# Nanobody design against a SpoVG family protein

The target was a SpoVG family protein from a Clostridia bacterium, possibly a single domain of it, and the binder was a 125-residue nanobody. All structures and binding outcomes here were predicted by computer, and none was measured.

Target sequence: MQIEVIKLNKVDHQRIKGLATIKVENFGKIAGIRVIQGDNNLYCVPPNQSYKEDGLRRWMNIITFEQSLWRKIQEKILKRYKEIIGDERERAG

Starting nanobody: EVQLQASGGGFVQPGGSLRLSCAASGYTSNTMLIGWFRQAPGKEREFVSAIVTYGGDATYYADSVKGRFTISRDNSKNTVYLQMNSLRAEDTATYYCAPGYNPLGYDDPEEYQYWGQGTQVTVSS

Here is the predicted structure of the unmutated complex.
């Protein structure tokens, strides 16, 4: 299964740093993957949605990848994000 | 009901250390993170620390515990730990762990469910 990062836009926010779209070979495109800054490292969150249950807001991932595949997807997205930041710092400098 | 059990509390002198454990057996595949919260009598539950459990081990800390507390996970035992060093009297509270489903709400107790019993930490001379 081939995974490609086809879009990654920076987001100007304290915690949300980017928004990614991937293409999954023979399946389609998955948008809405967020790049998030934790206290010590970056990570990704899959696309999700909120809904109400008993008056409380709840969240559900629209898609949940198997752990090993999700680690691979995150690595590709984070590599691309770091390249974008690196290129922008060179141009701004 | 799916509930996480916190353990490892006790009495300790200021400056001392404790390690809390959160047995995560029984939480669902939808869990995105495990959070530690604490509550002193008459106060609201307060965020302490969280660890992302889906795909990696990204961490968050309340400002009041940064540099003193460390959250970690033992994947082979499905257990989350909170190492508490340099304890102070104001750390006295009942400590709870719970599964969370929205990492962007890591510090909001409303984004966590299935609260179990807490473990008491008392820091006193």
């Amino acid at each position: 299964m081939q995974i490609e990062v086809i879009k990654l836009n920076k987001v100007d926010h304290q915690r949300i740093k980017g928004l990614a779209t991937i293409k999954v070979e023979n399946f389609g495109k998955i948008a809405g993957i967020r790049v998030i800054q934790g206290d010590n490292n970056l990570y990704c969150v899959p696309p999700n949605q909120s809904y109400k249950e008993d008056g409380l807001r709840r969240w559900m991932n629209i898609i949940t990848f198997e752990q090993s595949l999700w680690r691979k997807i995150q690595e590709k997205i984070l590599k691309r994000y770091k390249e974008i930041i690196g290129d922008e710092r060179e141009r701004a400098g | 009901e799916v509930q996480l059990q916190a353990s490892g509390g006790g009495f300790v002198q200021p400056g001392g250390s404790l390690r809390l454990s959160c047995a995560a057996s029984g939480y669902t595949s939808n869990t995105m993170l495990i959070g530690w919260f604490r509550q002193a009598p008459g106060k609201e539950r307060e965020f302490v620390s969280a660890i992302v459990t889906y795909g990696g081990d990204a961490t968050y800390y309340a400002d009041s515990v940064k540099g003193r507390f460390t959250i970690s996970r033992d994947n082979s035992k499905n257990t989350v730990y909170l190492q508490m060093n340099s304890l102070r009297a104001e750390d006295t509270a009942t400590y709870y762990c719970a599964p969370g489903y929205n990492p962007l709400g890591y510090d909001d107790p409303e984004e966590y469910q299935y609260w179990g019993q807490g473990t008491q930490v008392t820091v006193s001379s």

Residues are numbered sequentially along each chain, not by an antibody scheme. In the starting design, CDR2 reached the target's helix at Gln67 and Trp70 and its loop at Asp39 and Asn40. The binder's Val52, Ala58, Pro103 and framework Tyr60 gathered around the target's Tyr43, on a strand. CDR3 stretched from the target's Arg15 and Ile16 to its Arg58 and Trp59. This design was the first baseline, meaning the best so far, on which each new design was built and against which it was compared.

## Design 1

Tyrosine 54 to arginine and threonine 59 to arginine were made together in CDR2. Tyr54 had rested against the target's Pro46, Thr64, Gln67 and Trp70 and hydrogen bonded to its Phe65 backbone. Thr59 had hydrogen bonded to the target's Asp39 and Asn40.

The result was a large predicted loss, and both changes were dropped. No reliable binding mode emerged. A flexible, charged arginine is probably a poor substitute for a ring lying between proline and tryptophan, though either change could have been responsible.

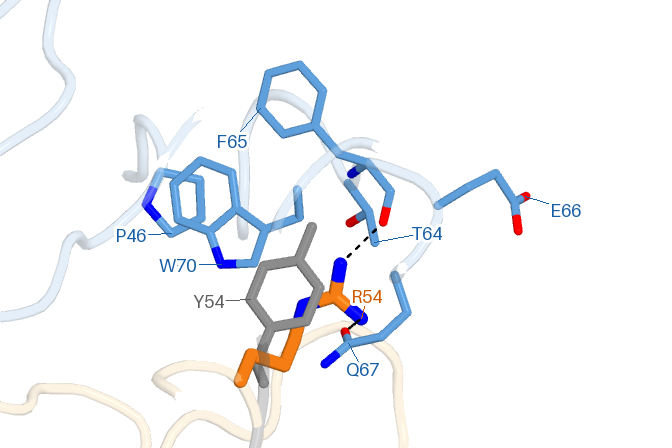
Tyrosine 54 to arginine near the target's Pro46, Phe65 and Trp70, with the old side chain in gray, the new one in orange and target residues in blue. In every panel, a dashed line is a polar contact in that particular model; some don't hold up in repeat predictions, and the text doesn't count them.

## Design 2

The change was proline 103 to asparagine, in CDR3. The proline had lain against the target's Tyr43 and Val45.

This design was predicted to bind more weakly and was set aside. Asn103 kept both neighbors and added a hydrogen bond to Tyr43, while the binder's Asn30 picked up the target's Met60. However, the binder's Leu104 lost the target's Ile36, and its Glu111 lost a hydrogen bond to the target's Trp59. Proline's rigid, nonpolar ring may both suit this patch and hold CDR3 in shape.

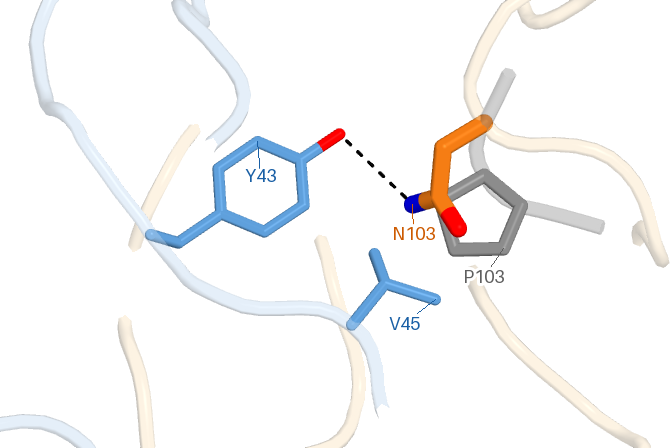
Proline 103 to asparagine, with the target's Tyr43 and Val45.

## Design 3

Threonine 53 to leucine in CDR2 was paired with glutamine 113 to glycine in CDR3. Thr53 had only grazed the target's Gln67, whereas Gln113 had leaned on its Arg58 and hydrogen bonded to it.

The predicted effect was strongly negative, so the baseline stayed. The nanobody could not be placed with confidence. Glycine offers no side chain to Arg58, and leucine might have crowded CDR2, but the two effects could not be separated.

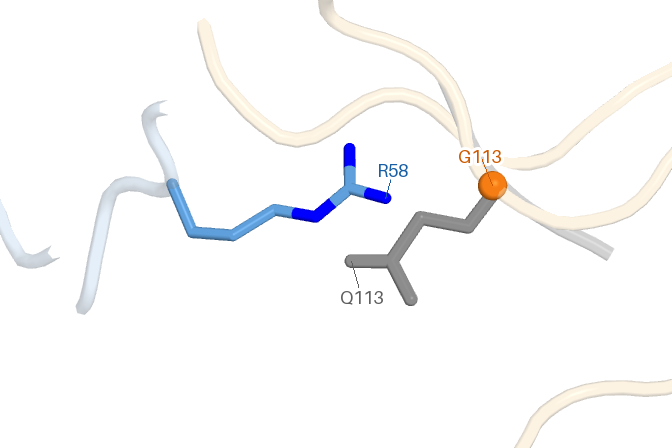
Glutamine 113 to glycine beside the target's Arg58.

## Design 4

Tyrosine 54 to phenylalanine was made alone. The tyrosine had sat by the target's Pro46 and Trp70, hydrogen bonded to the backbone of its Phe65.

The design was predicted to bind far worse and was discarded. Its position on the target became uncertain. Phenylalanine keeps the ring and lacks only the hydroxyl, which suggests that the bond to Phe65 was an important anchor and that aromatic packing alone was insufficient.

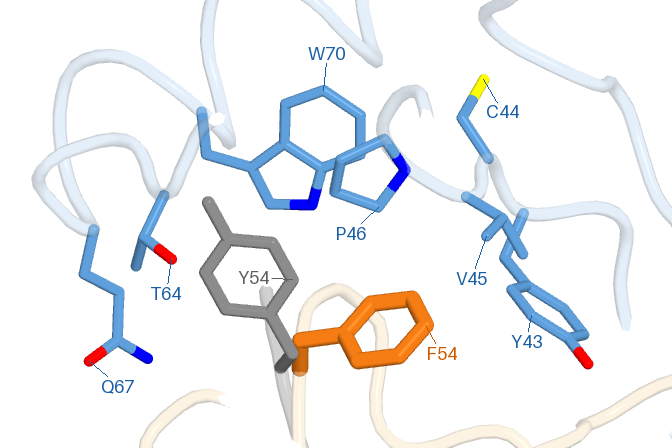
Tyrosine 54 to phenylalanine among the target's Pro46, Thr64, Gln67 and Trp70.

## Design 5

This design combined valine 52 to alanine with tyrosine 54 to glutamine. Val52 had touched the target's Tyr43, and Tyr54 had occupied the site between its Pro46 and the helix.

A large predicted loss followed, and neither change was kept. There was no dependable complex to inspect. Glutamine can hydrogen bond but has no ring, and alanine is shorter than valine, so the pair probably removed packing surface from adjacent sites.

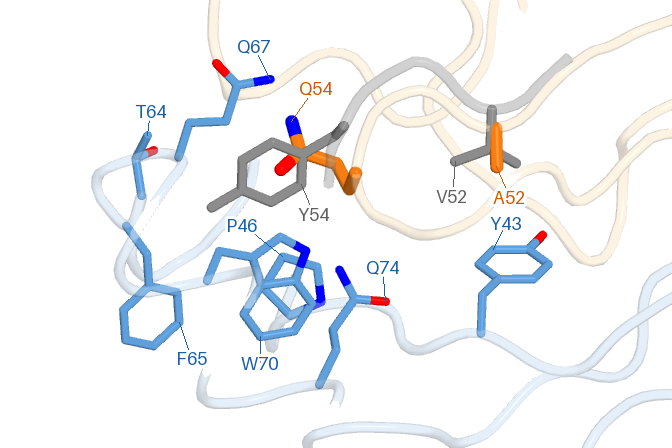
Tyrosine 54 to glutamine and valine 52 to alanine, with the target's Tyr43, Pro46, Phe65 and Trp70.

## Design 6

The change was asparagine 30 to glutamine, in CDR1. Asn30 had made no consistent contact with the target.

This design was predicted to bind more tightly and became the baseline. Gln30 lay against the target's Met60 and Asn61 and hydrogen bonded to the Asn61 backbone. One extra methylene probably let the amide reach that strand comfortably. The predicted gain came even though the binder's Glu111 lost its bond to the target's Trp59 and the binder's Arg73 came near the target's like-charged Arg71.

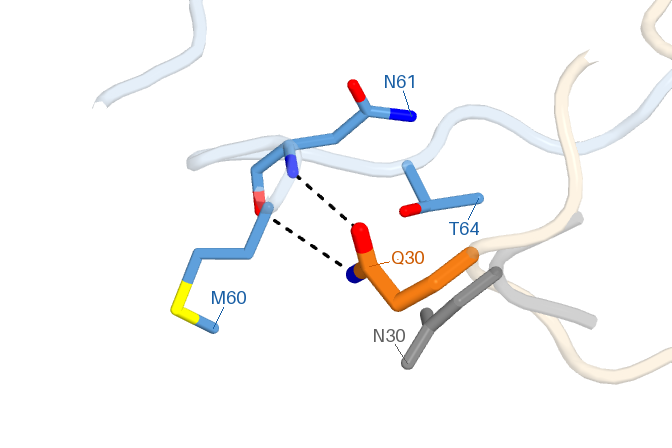
Asparagine 30 to glutamine near the target's Met60, Asn61 and Thr64.

## Design 7

Tyrosine 54 to asparagine was combined with leucine 104 to phenylalanine. Tyr54 had engaged the target's Pro46, Phe65 and helix, while Leu104 in CDR3 had nestled against its Ile16 and Ile36.

The design was predicted to bind much more weakly and was not retained. Phe104 kept both isoleucines and also reached the target's Arg34. Asn54 made only backbone hydrogen bonds to the target's Trp70 and Gln74, and the binder's Gly55 lost its bonds to the helix. Losing the tyrosine seemed the likelier cause, although Phe104 was not tested alone.

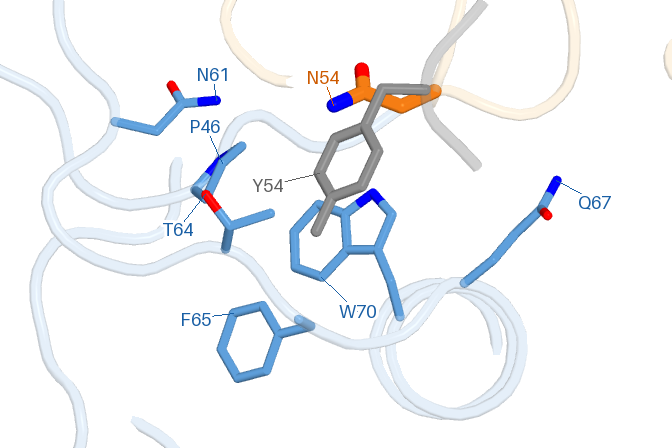
Tyrosine 54 to asparagine, with the target's Pro46, Phe65, Gln67 and Trp70.

## Design 8

Next came glutamine 30 to aspartate. Gln30 had contacted the target's Met60 and hydrogen bonded to the backbone of its Asn61.

The predicted effect was negative, and Gln30 stayed. Asp30 found no lasting partner. The binder's Met32 lost the target's Val45 and its Gly55 lost the target's Gln74, although the bond from its Glu111 to the target's Trp59 returned. Aspartate is shorter and lacks the amide's hydrogen bond donor, so it probably could not take glutamine's place along the strand.

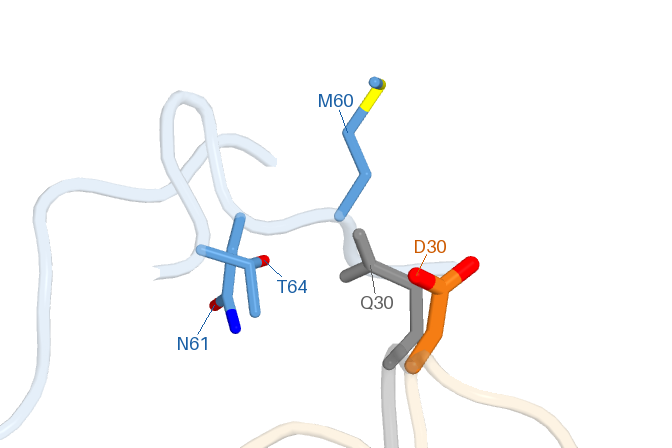
Glutamine 30 to aspartate beside the target's Met60 and Asn61.

## Design 9

Glutamine 30 to leucine was made with proline 103 to tyrosine. Gln30 had met the target's Met60 and Asn61, and Pro103 its Tyr43 and Val45.

The pair brought a large predicted loss and was dropped. No trustworthy arrangement of the two proteins was found. Leucine's side chain cannot hydrogen bond, and tyrosine may be too bulky for the proline's place, so either could have contributed.

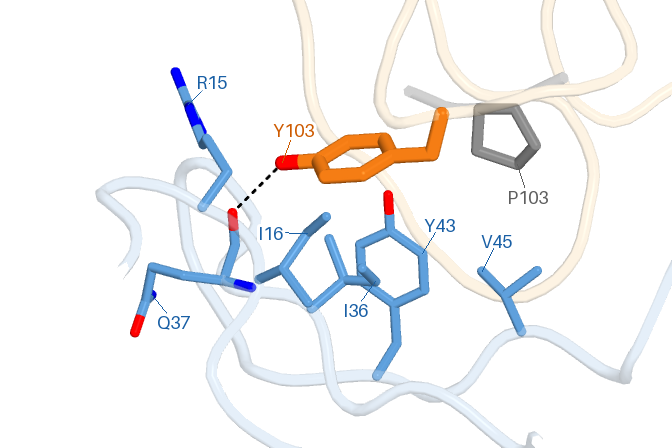
Proline 103 to tyrosine near the target's Ile36, Tyr43 and Val45.

## Design 10

Two CDR3 acids were replaced: aspartate 107 to threonine and glutamate 111 to glycine. Asp107 had no regular target contact, and Glu111 had only brushed the target's Arg57 and Trp59.

This design was predicted to bind better, and both changes entered the baseline. Thr107 still had no steady partner, and Gly111 merely skimmed Trp59. The neighboring binder residue Glu110, however, now lay on Trp59 and hydrogen bonded to the Arg57 backbone, while the binder's Tyr60 lost its packing on the target's Asp39. Added flexibility or reduced repulsion within this acidic loop may have let Glu110 settle, but neither change could be credited alone.

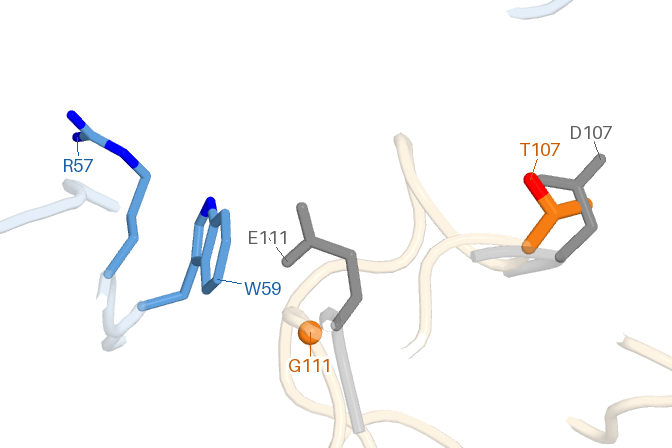
Glutamate 111 to glycine and aspartate 107 to threonine, with the target's Arg57 and Trp59.

## Design 11

Tyrosine 54 to phenylalanine was paired with tyrosine 106 to lysine in CDR3. Tyr54 had held its site by the target's Pro46, Phe65 and Trp70, and Tyr106 had hydrogen bonded to the target's Arg15.

The predicted effect was again strongly negative, leaving the baseline intact. The binding mode was unresolved. Phe54 alone had caused a large predicted loss in design 4, so little could be learned about Lys106, though a positive charge near Arg15 might be repelled.

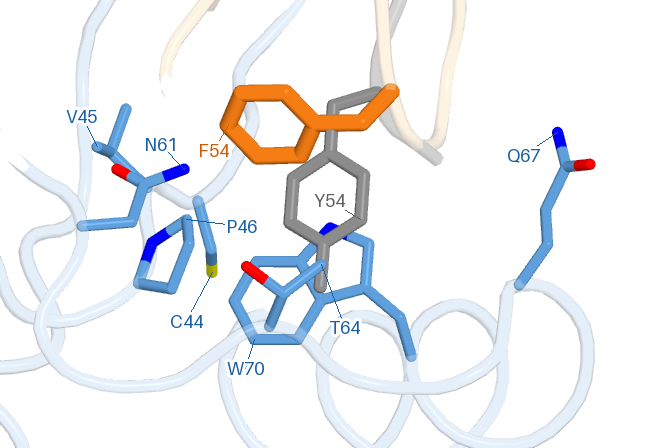
Tyrosine 54 to phenylalanine, with the target's Pro46, Thr64, Gln67 and Trp70.

## Design 12

Glutamine 30 to asparagine restored the starting residue, alongside proline 103 to valine. Gln30 had rested on the target's Met60 and Asn61, and Pro103 on its Tyr43 and Val45.

The design was predicted to bind far more weakly and was abandoned. Asn30 bonded to the Asn61 backbone but lost the packing, while Val103 kept proline's partners. The binder's Met32, Leu104 and Glu110 lost the target's Pro46, Ile36 and Trp59, respectively. The Ile36 contact had also vanished in design 2, hinting that proline positions Leu104, though the shorter residue 30 probably shared the cost.

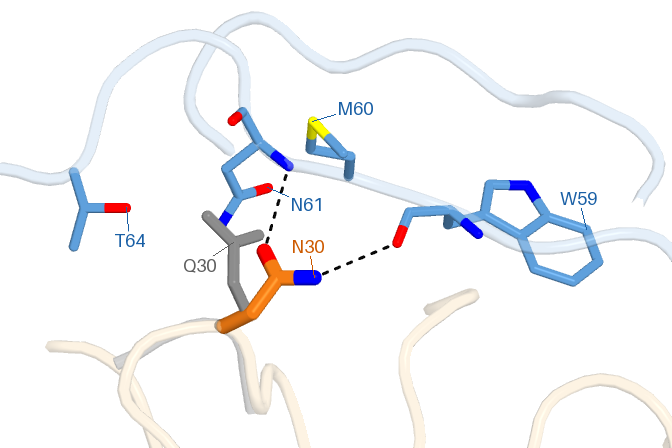
Glutamine 30 to asparagine near the target's Trp59, Met60 and Asn61.

## Design 13

The changes were serine 29 to arginine in CDR1 and proline 103 to glutamate. Ser29 had made slight contact with the target's Thr64, and Pro103 had covered its Tyr43 and Val45.

Neither was kept, as the predicted loss was large. The complex was too uncertain to interpret. Burying a carboxylate against that largely nonpolar patch would probably be costly, but Arg29 may also have played a part.

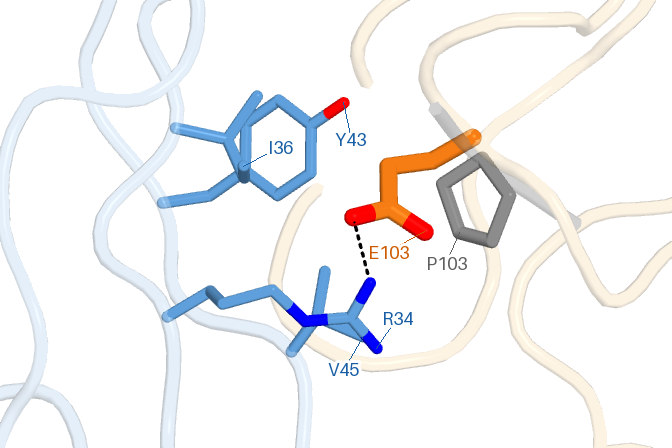
Proline 103 to glutamate among the target's Arg34, Ile36, Tyr43 and Val45.

## Design 14

The single change was glycine 55 to aspartate, in CDR2. The Gly55 backbone had hydrogen bonded to Gln67 and Gln74 on the target's helix.

This design was predicted to bind much worse, so glycine remained. No convincing placement was obtained. Glycine allows close approach and unusual backbone angles, and aspartate probably crowded the helix or distorted the turn, despite the target's positively charged Arg71 nearby.

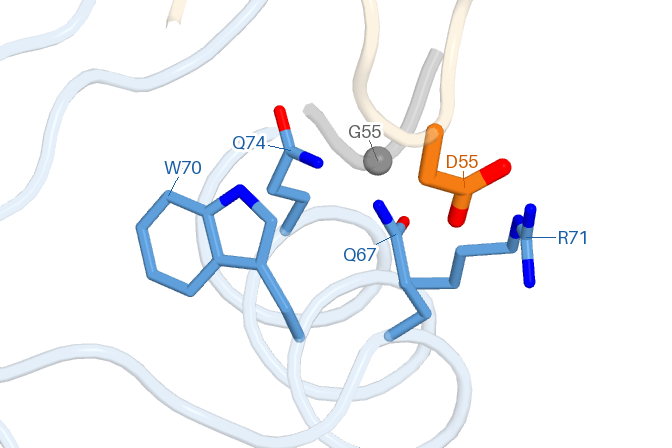
Glycine 55 to aspartate, laid onto the earlier design's pose, with the target's Gln67, Trp70, Arg71 and Gln74.

## Design 15

Threonine 53 to valine was combined with threonine 59 to tyrosine. Thr53 had lightly touched the target's Gln67, and Thr59 had hydrogen bonded to its Asp39 and Asn40.

The outcome was a predicted gain, and this design became the baseline. Val53 remained marginal to the interface. Tyr59 gave up threonine's side-chain bond to Asn40 but kept the backbone bonds and lay against both loop residues. The binder's Ser29 and Asp57 gained hydrogen bonds to the target's Thr64 and Asn40, respectively. The ring's broader cover of the loop was a plausible cause, although Val53 may have helped shape CDR2.

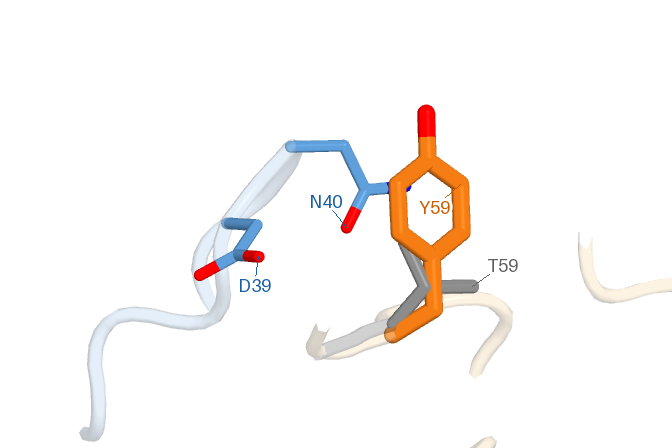
Threonine 59 to tyrosine beside the target's Asp39 and Asn40.

## Design 16

Glutamine 30 to isoleucine and methionine 32 to valine were made in CDR1. Gln30 had engaged the target's Met60 and Asn61, and Met32 had reached its Val45 and Pro46.

The predicted effect was strongly negative, and both were dropped. Ile30 touched Asn61 without a hydrogen bond, and Val32 only grazed the target's Tyr43. The binder's Ser29 lost its bond to the target's Thr64, and its Glu110 came off the target's Trp59. Both shorter, branched side chains probably lacked the necessary reach, though their shares were unknown.

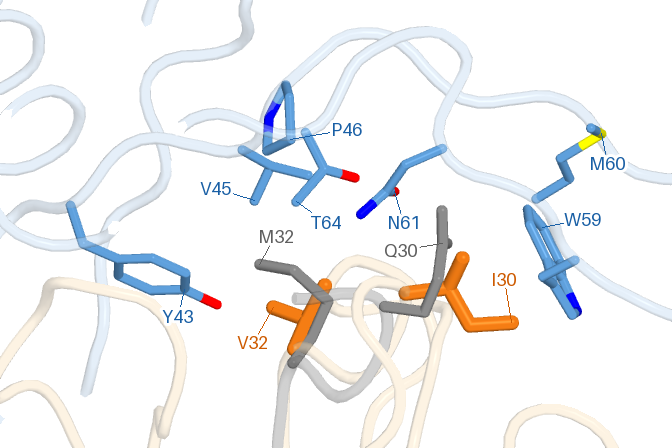
Glutamine 30 to isoleucine and methionine 32 to valine, with the target's Val45, Pro46, Met60 and Asn61.

## The best design and what the target favors

Design 15 was the best overall. It had a confidently modelled interface and was predicted to bind far better than the starting design. It carried asparagine 30 to glutamine, threonine 53 to valine, threonine 59 to tyrosine, aspartate 107 to threonine and glutamate 111 to glycine.

Final nanobody: EVQLQASGGGFVQPGGSLRLSCAASGYTSQTMLIGWFRQAPGKEREFVSAIVVYGGDAYYYADSVKGRFTISRDNSKNTVYLQMNSLRAEDTATYYCAPGYNPLGYTDPEGYQYWGQGTQVTVSS

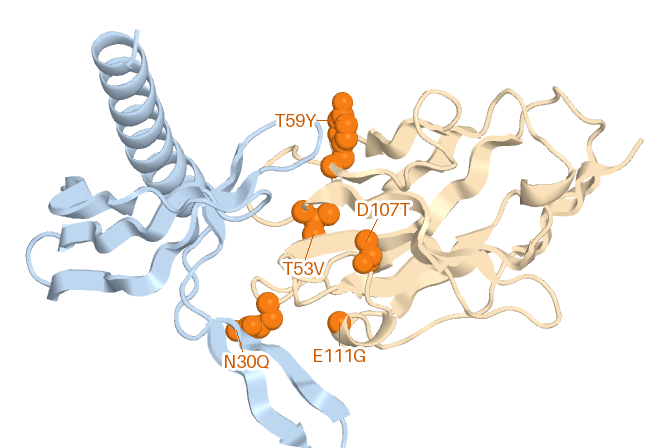
The whole final complex, with the target in pale blue, the binder in pale orange and side chains that differ from the start as orange spheres.

The predictions favored, most clearly, a binder with Tyr54 and Gly55 against the target's helix. Position 54 appeared to need both a ring beside the target's Pro46 and Trp70 and a hydroxyl for its Phe65 backbone, while position 55 appeared to need glycine's small size or flexibility. They also favored the long, neutral amide of Gln30 along the target's Met60 and Asn61, and rigid Pro103 on its Tyr43 and Val45, with the binder's Leu104 against the target's Ile16 and Ile36.

Support from paired changes was less direct. It favored an aromatic Tyr59 over the target's Asp39 and Asn40, a long nonpolar Met32 reaching its Val45 and Pro46, and a less acidic CDR3 that let Glu110 meet its Arg57 and Trp59. The predictions argued against replacing the binder's Tyr54, even with phenylalanine, placing aspartate at 55, shortening or charging residue 30, or trading Pro103 for an extra hydrogen bond.